# Side-chain swaps in a minibinder against secondary thiamine-phosphate synthase

The target was a bacterial secondary thiamine-phosphate synthase enzyme.

Target sequence: MDRLLVDTSSREQMVNITTPTQGLVSQRGWHDGVLTLFCPHTSAAVVLSEGNDPAVGTDLLRNLSRLLPRDAGYIHPGNPDAHLKSIMVGQSVQILVEQGCLLLGSWQGVFFCEFDGPRPREVWVKFKA

Starting minibinder: GVKFKWTKKAVENFVRPYRNLLKQPRGSAAEEAAFNNFYVQMYKEMIEDLKEQLKEEKDKEERKEIKELLKLAKKKLKEVKEEKKKQAQ

The two are predicted to dock like this:
């Protein structure tokens, strides 16, 4: 199992992790198979989203906060909005790998979503040939 | 940011896929431009990461290797930019 270390810098943040993910694939010599990225944090997520226009990530964070406000009478103390956002976005993605390359659509990038930062975060990575 | 250490293997194996190599149909001109621009940004990120690795590395032989990887990454970036220009024609 491999890990990508993601240091986030604000409470909410979309971090494009496509380049280091492809870098890891290249480093390991993974050629053809399925790559799983797993977010082991209950206040963060991993997702495939628009990789070319950062406005998409801005819109995502803004509109998730409108649906799941920070203060909404939650029972859980501290960061319950972040837990809900994590559940809604999801903890894992699978990415096809062919000929040593992440097989992504033209507009897709791989993102780590921070909902309760800044924090040192991890993405767990596993490859199945 | 992401803490990823670029190695010789990672840089050498980091290739921009051509759609025919991946057996994918070509998209519209806009989709192909987006595809190529994305790889331009990826090589720029690799180059910036390698520059940071070089600043932090004190071993002379490791520094020499990082400098060679920087040259390779810049060459790959130039190749992707040239392909982007051909698609814009």

All structures and binding outcomes described here were predicted by computer, not measured.

## Round 1: N13S and A30R

Together, N13S and A30R were expected to hurt binding, so the starting design remained the template. In the binder's first helix, Asn13 had hydrogen-bonded to the backbone of target Ser26, whereas Ser13 bonded to that residue through its own backbone. In the second helix, Arg30 leaned on target Trp107, which Ala30 had only grazed. That added contact brought no net benefit.

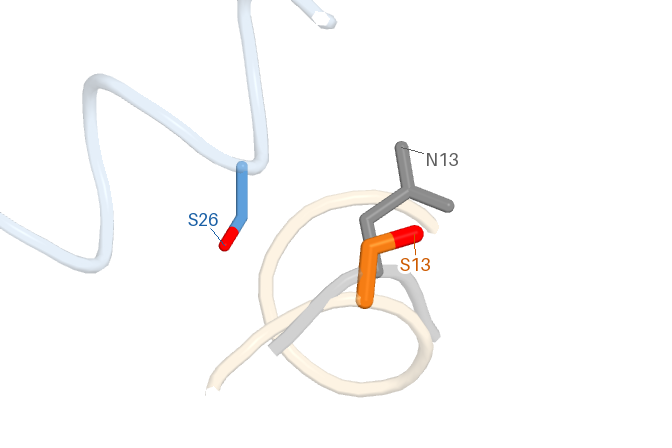
N13S beside target Ser26, with the old side chain gray, the new one orange and the target's residues blue. Each close-up shows one of several predicted models, with close polar atoms joined by dashes; the text counts only contacts that most of the models share.

## Round 2: L21W and E31Y

The swaps L21W and E31Y were expected to hurt and were discarded. In the first helix, Leu21 had brushed target Gln99, and the larger Trp21 reached target Leu102 and Leu103. However, Tyr31 gave up Glu31's contact with target Trp107, and binder Ala34 also left that ring. Loosening the second helix there may have outweighed the new hydrophobic contacts.

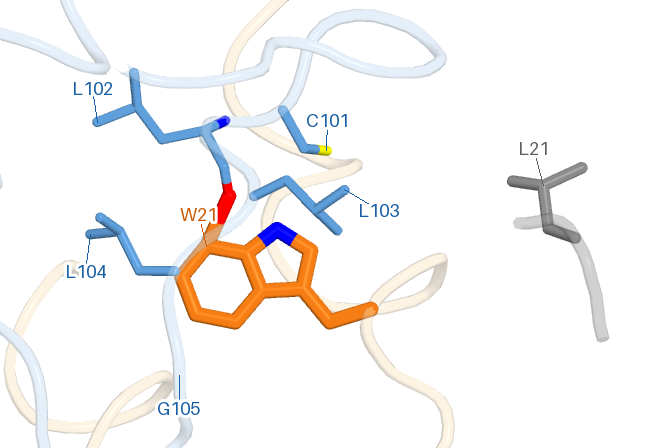
L21W near target Cys101 through Gly105, with the old binder laid onto the new pose.

## Round 3: A34P

A34P was expected to make little difference, and the template kept its alanine. Pro34, in the second helix, preserved the contact with target Trp107 and added target Asn52. Elsewhere, binder Ala10 and Asn13 gained backbone hydrogen bonds while binder Met42 left target Thr19, so gains and losses may have canceled out.

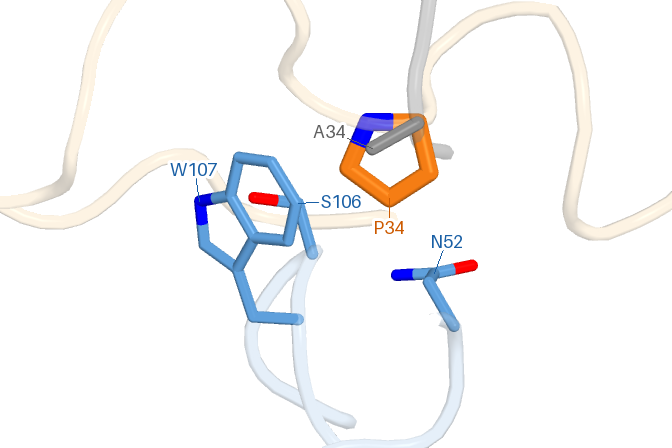
A34P with target Asn52, Ser106 and Trp107.

## Round 4: F38K

F38K was expected to help, and this design became the template. On the second helix, Phe38 had rested against target Thr18 and Gly51. Lys38 instead lay along target Ser106 and hydrogen-bonded to the backbones of target Gly105 and Gln108. A flexible chain tipped with an amino group can donate bonds to backbone carbonyls as a phenyl ring cannot, which probably explained the gain.

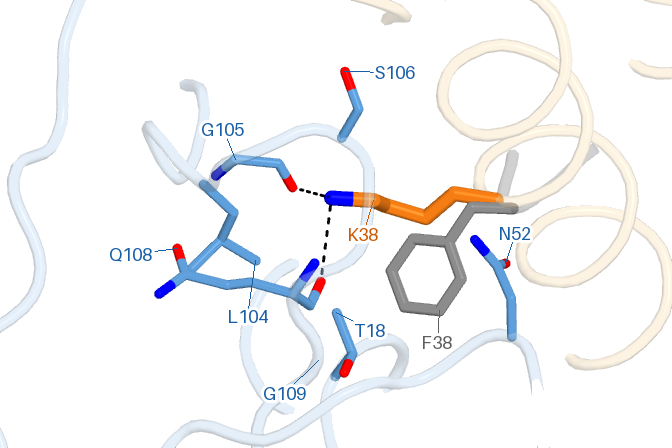
F38K among target residues including Thr18, Gly105, Ser106 and Gln108.

## Round 5: F14H and L21Y

Combining F14H with L21Y was expected to hurt badly, so neither was kept. Binder Phe14 had covered target Gln22 and Gly23, but His14 met only Gln22. Leu21, which in this template touched target Glu98, Gln99 and Leu103, gave way to a tyrosine that merely skimmed Gln99. Binder Met42 also lost target Thr18 and Thr19. Both swaps put more polar groups in hydrophobic positions, and either could have been responsible.

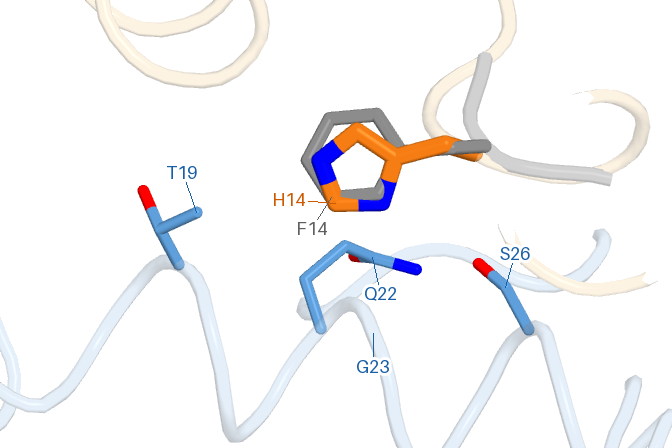
F14H with target Thr19, Gln22, Gly23 and Ser26.

## Round 6: F14R

On its own, F14R was expected to hurt, leaving the template unchanged. Arg14 abandoned target Gln22 and Gly23 and made only glancing contact with target Cys101, while neighboring binder Asn13 rearranged its hydrogen bonds. This stretch of target helix seemed to prefer a flat, nonpolar ring to a charged chain.

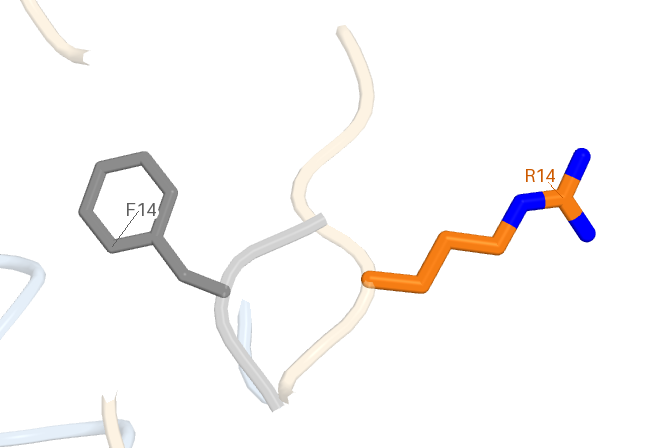
F14R, with the old binder laid onto the new pose and no target residue near enough to draw.

## Round 7: K9W

K9W was expected to hurt and was set aside. Like Lys9, Trp9 lay against target Gln27, and it added a hydrogen bond to the backbone of target Ser26. But binder Asn13, a helical turn away, lost its own bond and contact with Ser26. The bulky indole apparently displaced an existing partner, so the new bond was no real addition.

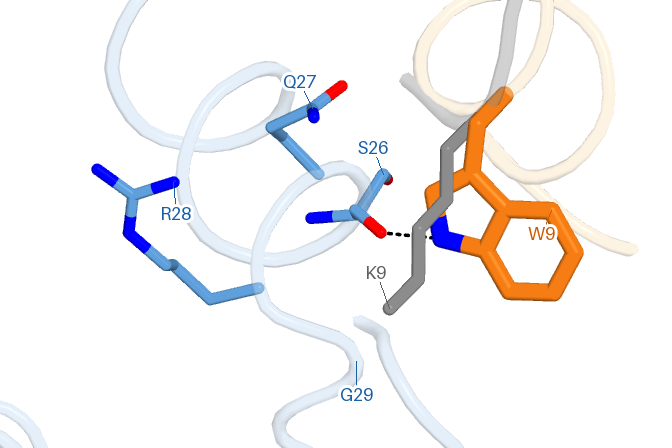
K9W beside target Ser26, Gln27, Arg28 and Gly29.

## Round 8: L22S

With L22S, binding was expected to stay about the same, and the template retained leucine. Binder Leu22, in the first helix, had touched target Leu103, while Ser22 only just reached target Glu98. That leucine-to-leucine contact appeared to be dispensable.

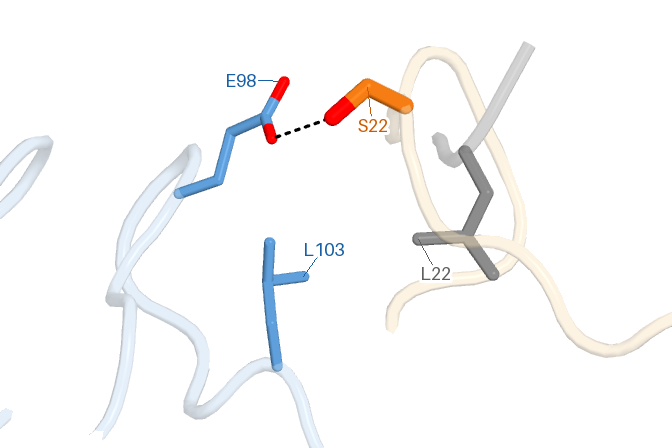
L22S with target Glu98 and Leu103.

## Round 9: P17A and L21M

The pair P17A and L21M was expected to help, and both entered the template. Ala17 kept proline's contact with target Cys101. Met21 held on to target Leu103 and traded target Glu98 and Gln99 for Cys101. Binder Lys9 and Asn20 gained hydrogen bonds to the backbones of target Gln27 and Gln99, respectively.

Removing proline may have relaxed the first helix, and flexible methionine may have suited the nonpolar patch, but neither swap was tested alone.

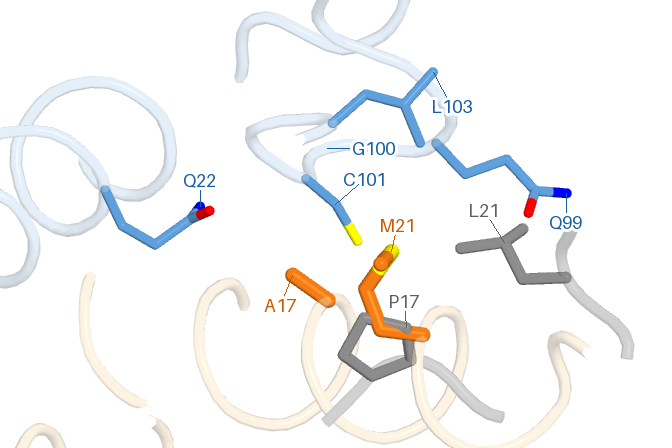
P17A and L21M near target Gln99, Cys101 and Leu103, with the old binder laid onto the new pose.

## Round 10: F4Y and K38Q

F4Y with K38Q was expected to hurt, and the template stood. In the binder's N-terminal loop, Tyr4 kept phenylalanine's contacts with target Pro20, Gly23 and Leu24 and added a bond to the Gly23 backbone. Gln38 still bonded to the backbone of target Gln108, but switched from target Gly105 to Ser106. Losing lysine's charge or reach could have mattered, although the tyrosine could not be ruled out.

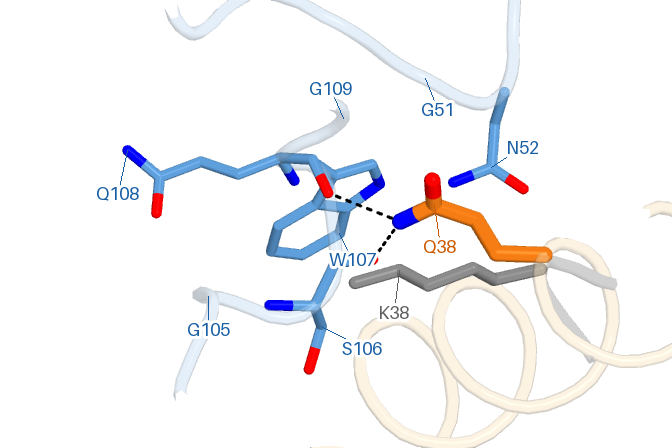
K38Q with target Gly51, Asn52 and Gly105 through Gly109.

## Round 11: F4L and A17G

Introducing F4L and A17G was expected to hurt, so both were dropped. Leu4 reached target Pro20 and Gly23 but no longer Leu24, and Gly17 scarcely met target Cys101. Binder Trp6 also lost target Thr19, and binder Lys9 lost target Gln27. Smaller residues probably left these surfaces less well covered, and glycine may also have loosened the helix.

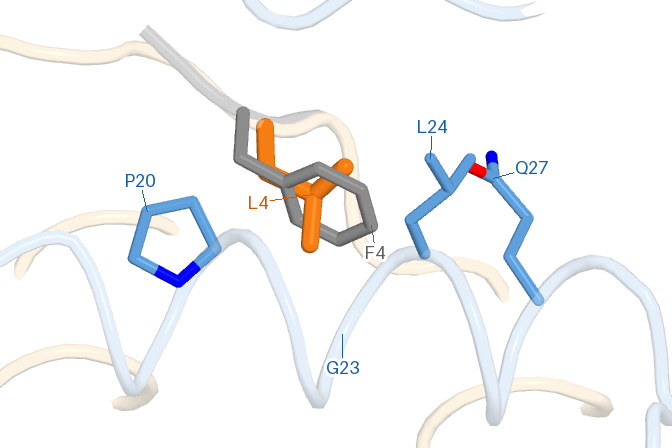
F4L with target Pro20, Gly23, Leu24 and Gln27.

## Round 12: M42F

M42F was expected to hurt, and methionine stayed. From the second helix, Met42 had spanned target Thr18, Thr19 and Gln22, whereas Phe42 reached only the threonines. Binder Trp6 lost Thr19, and hydrogen bonds from binder Phe14 to target Ser26 and from binder Asn20 to target Gln99 disappeared. A rigid ring likely fitted less well here than a pliable chain.

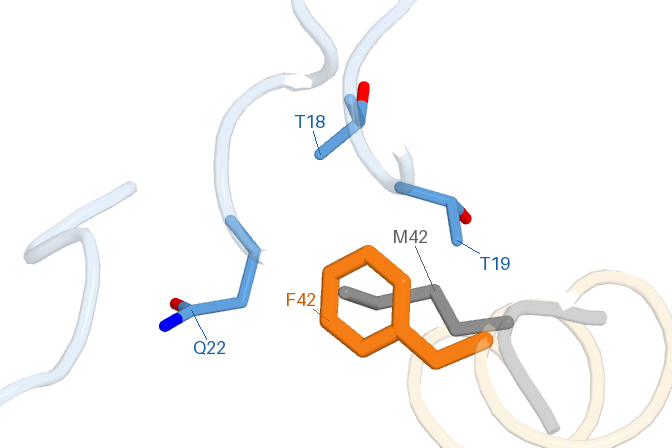
M42F against target Thr18, Thr19 and Gln22.

## Round 13: K5D

The charge reversal K5D was expected to neither help nor hurt, and it was not adopted. Neither lysine nor aspartate at this position in the binder's loop engaged the target consistently, which was the likely reason that charge mattered little.

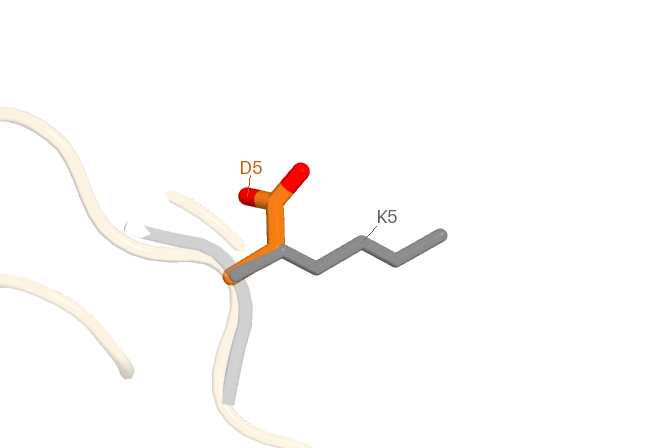
K5D, with no target residue close enough to appear.

## Round 14: A34R and E45P

Making A34R and E45P together was expected to hurt severely, and the template was left alone. Arg34 touched target Ser106 and Trp107, just as alanine had. Pro45 stayed against target Thr19 but lost the hydrogen bond that Glu45 had made to it, and the bonds from binder Phe14 and Asn20 vanished too. Proline cannot replace a carboxylate and may have distorted the second helix, though arginine's bulk could also have contributed.

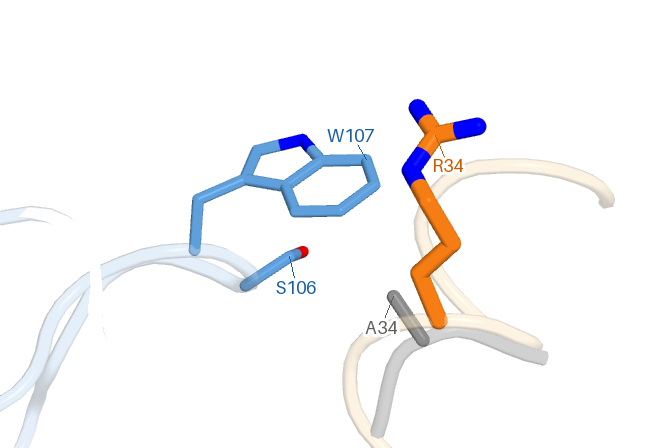
A34R beside target Ser106 and Trp107, with the old binder laid onto the new pose.

## Round 15: F4H and W6Y

F4H plus W6Y was expected to hurt greatly and was rejected. His4 kept phenylalanine's partners, target Pro20, Gly23 and Leu24, but offered them a more polar ring. Tyr6 hardly reached target Thr19 and Gly23, which Trp6 had covered, and binder Lys9 stopped resting on target Gln27. The binder's loop seemed to depend on large hydrophobic rings, although the cost could not be divided between the swaps.

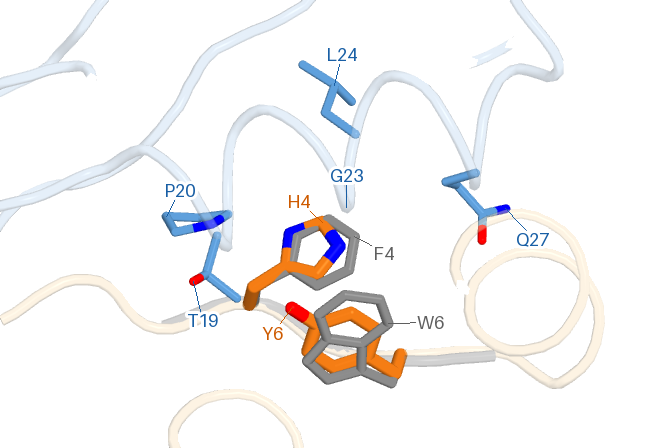
F4H and W6Y with target Thr19, Pro20, Gly23, Leu24 and Gln27.

## Round 16: N36L and Q87N

N36L and Q87N were expected to help, and the template took on both. Neither position, in the binder's second and third helices respectively, held a lasting contact with the target before or after. Binder Ala30 even lost its contact with target Trp107, so the interface did not explain the gain. Leucine favors helices more than asparagine does and might have steadied the fold, but that was untested.

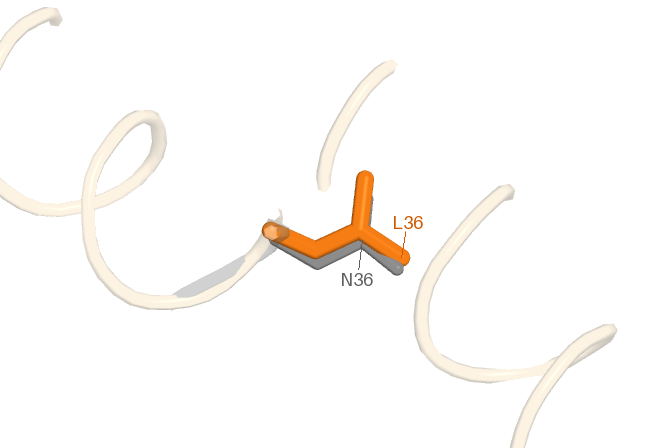
N36L, with no target residue within drawing distance.

## Round 17: F14K

F14K was expected to hurt substantially, so phenylalanine remained. Lys14 still touched target Gln22, but the hydrogen bond from its backbone to target Ser26 was missing, and binder Asn20 let go of target Gln99. As with arginine, a charged chain seemed a poor substitute for the ring, which may have helped seat the first helix.

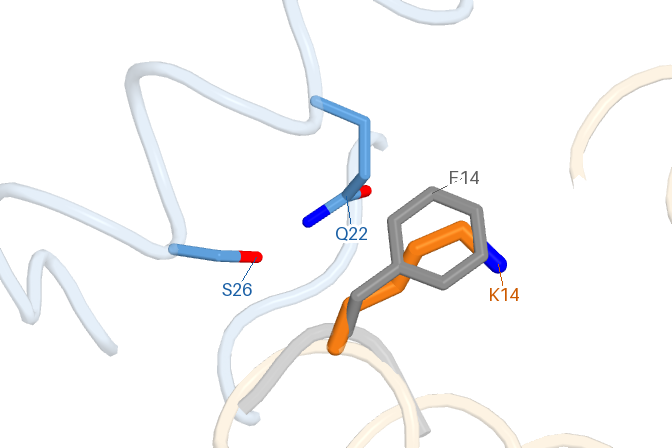
F14K with target Gln22 and Ser26.

## The resulting design

The best design came from round 16 and carried P17A, L21M, N36L, F38K and Q87N. It was predicted to bind far better than the starting minibinder, with a confidently modeled interface.

Final minibinder: GVKFKWTKKAVENFVRAYRNMLKQPRGSAAEEAAFLNKYVQMYKEMIEDLKEQLKEEKDKEERKEIKELLKLAKKKLKEVKEEKKKNAQ

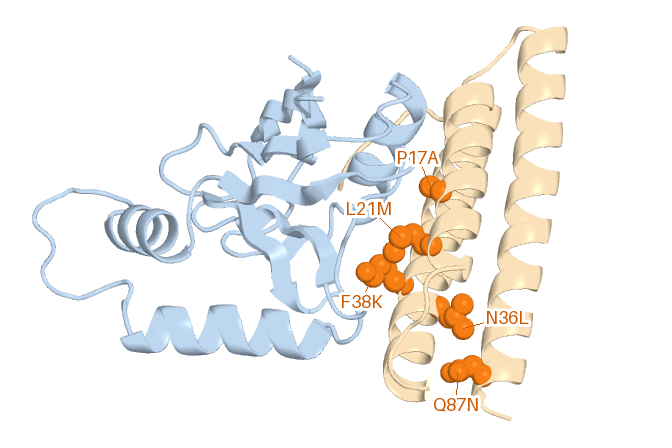
The whole final complex, with the target pale blue, the binder pale orange and the side chains that differ from the start shown as orange spheres.

## What this target wants from a binder

Along the target helix from Thr18 to Gln27, the predictions favored broad hydrophobic cover from binder Phe4, Trp6 and Phe14, with flexible Met42 alongside. The evidence was most direct for positions 14 and 42, which were changed alone. Polar binder residues complemented this cover, with Thr7, Lys9 and Asn13 bonding to target Ser26 or Gln27, and Glu45 to target Thr19.

Near target Gln99, Cys101 and Leu103, the favored combination was a small alanine at binder position 17 and methionine at 21, with Asn20 bonding to the target backbone. At target Gly105 through Gln108, the predictions preferred a long, charged hydrogen-bond donor, binder Lys38, while binder Glu31 and Ala34 lay against target Trp107.

The predictions argued against positive charge at binder position 14 and against aromatic bulk at 9 or 42. On weaker evidence from paired swaps, they also disfavored smaller or more polar residues at 4 and 6, large rings at 21, glycine at 17 and proline at 45. An added contact was often not enough for a predicted gain, especially when neighboring residues lost theirs.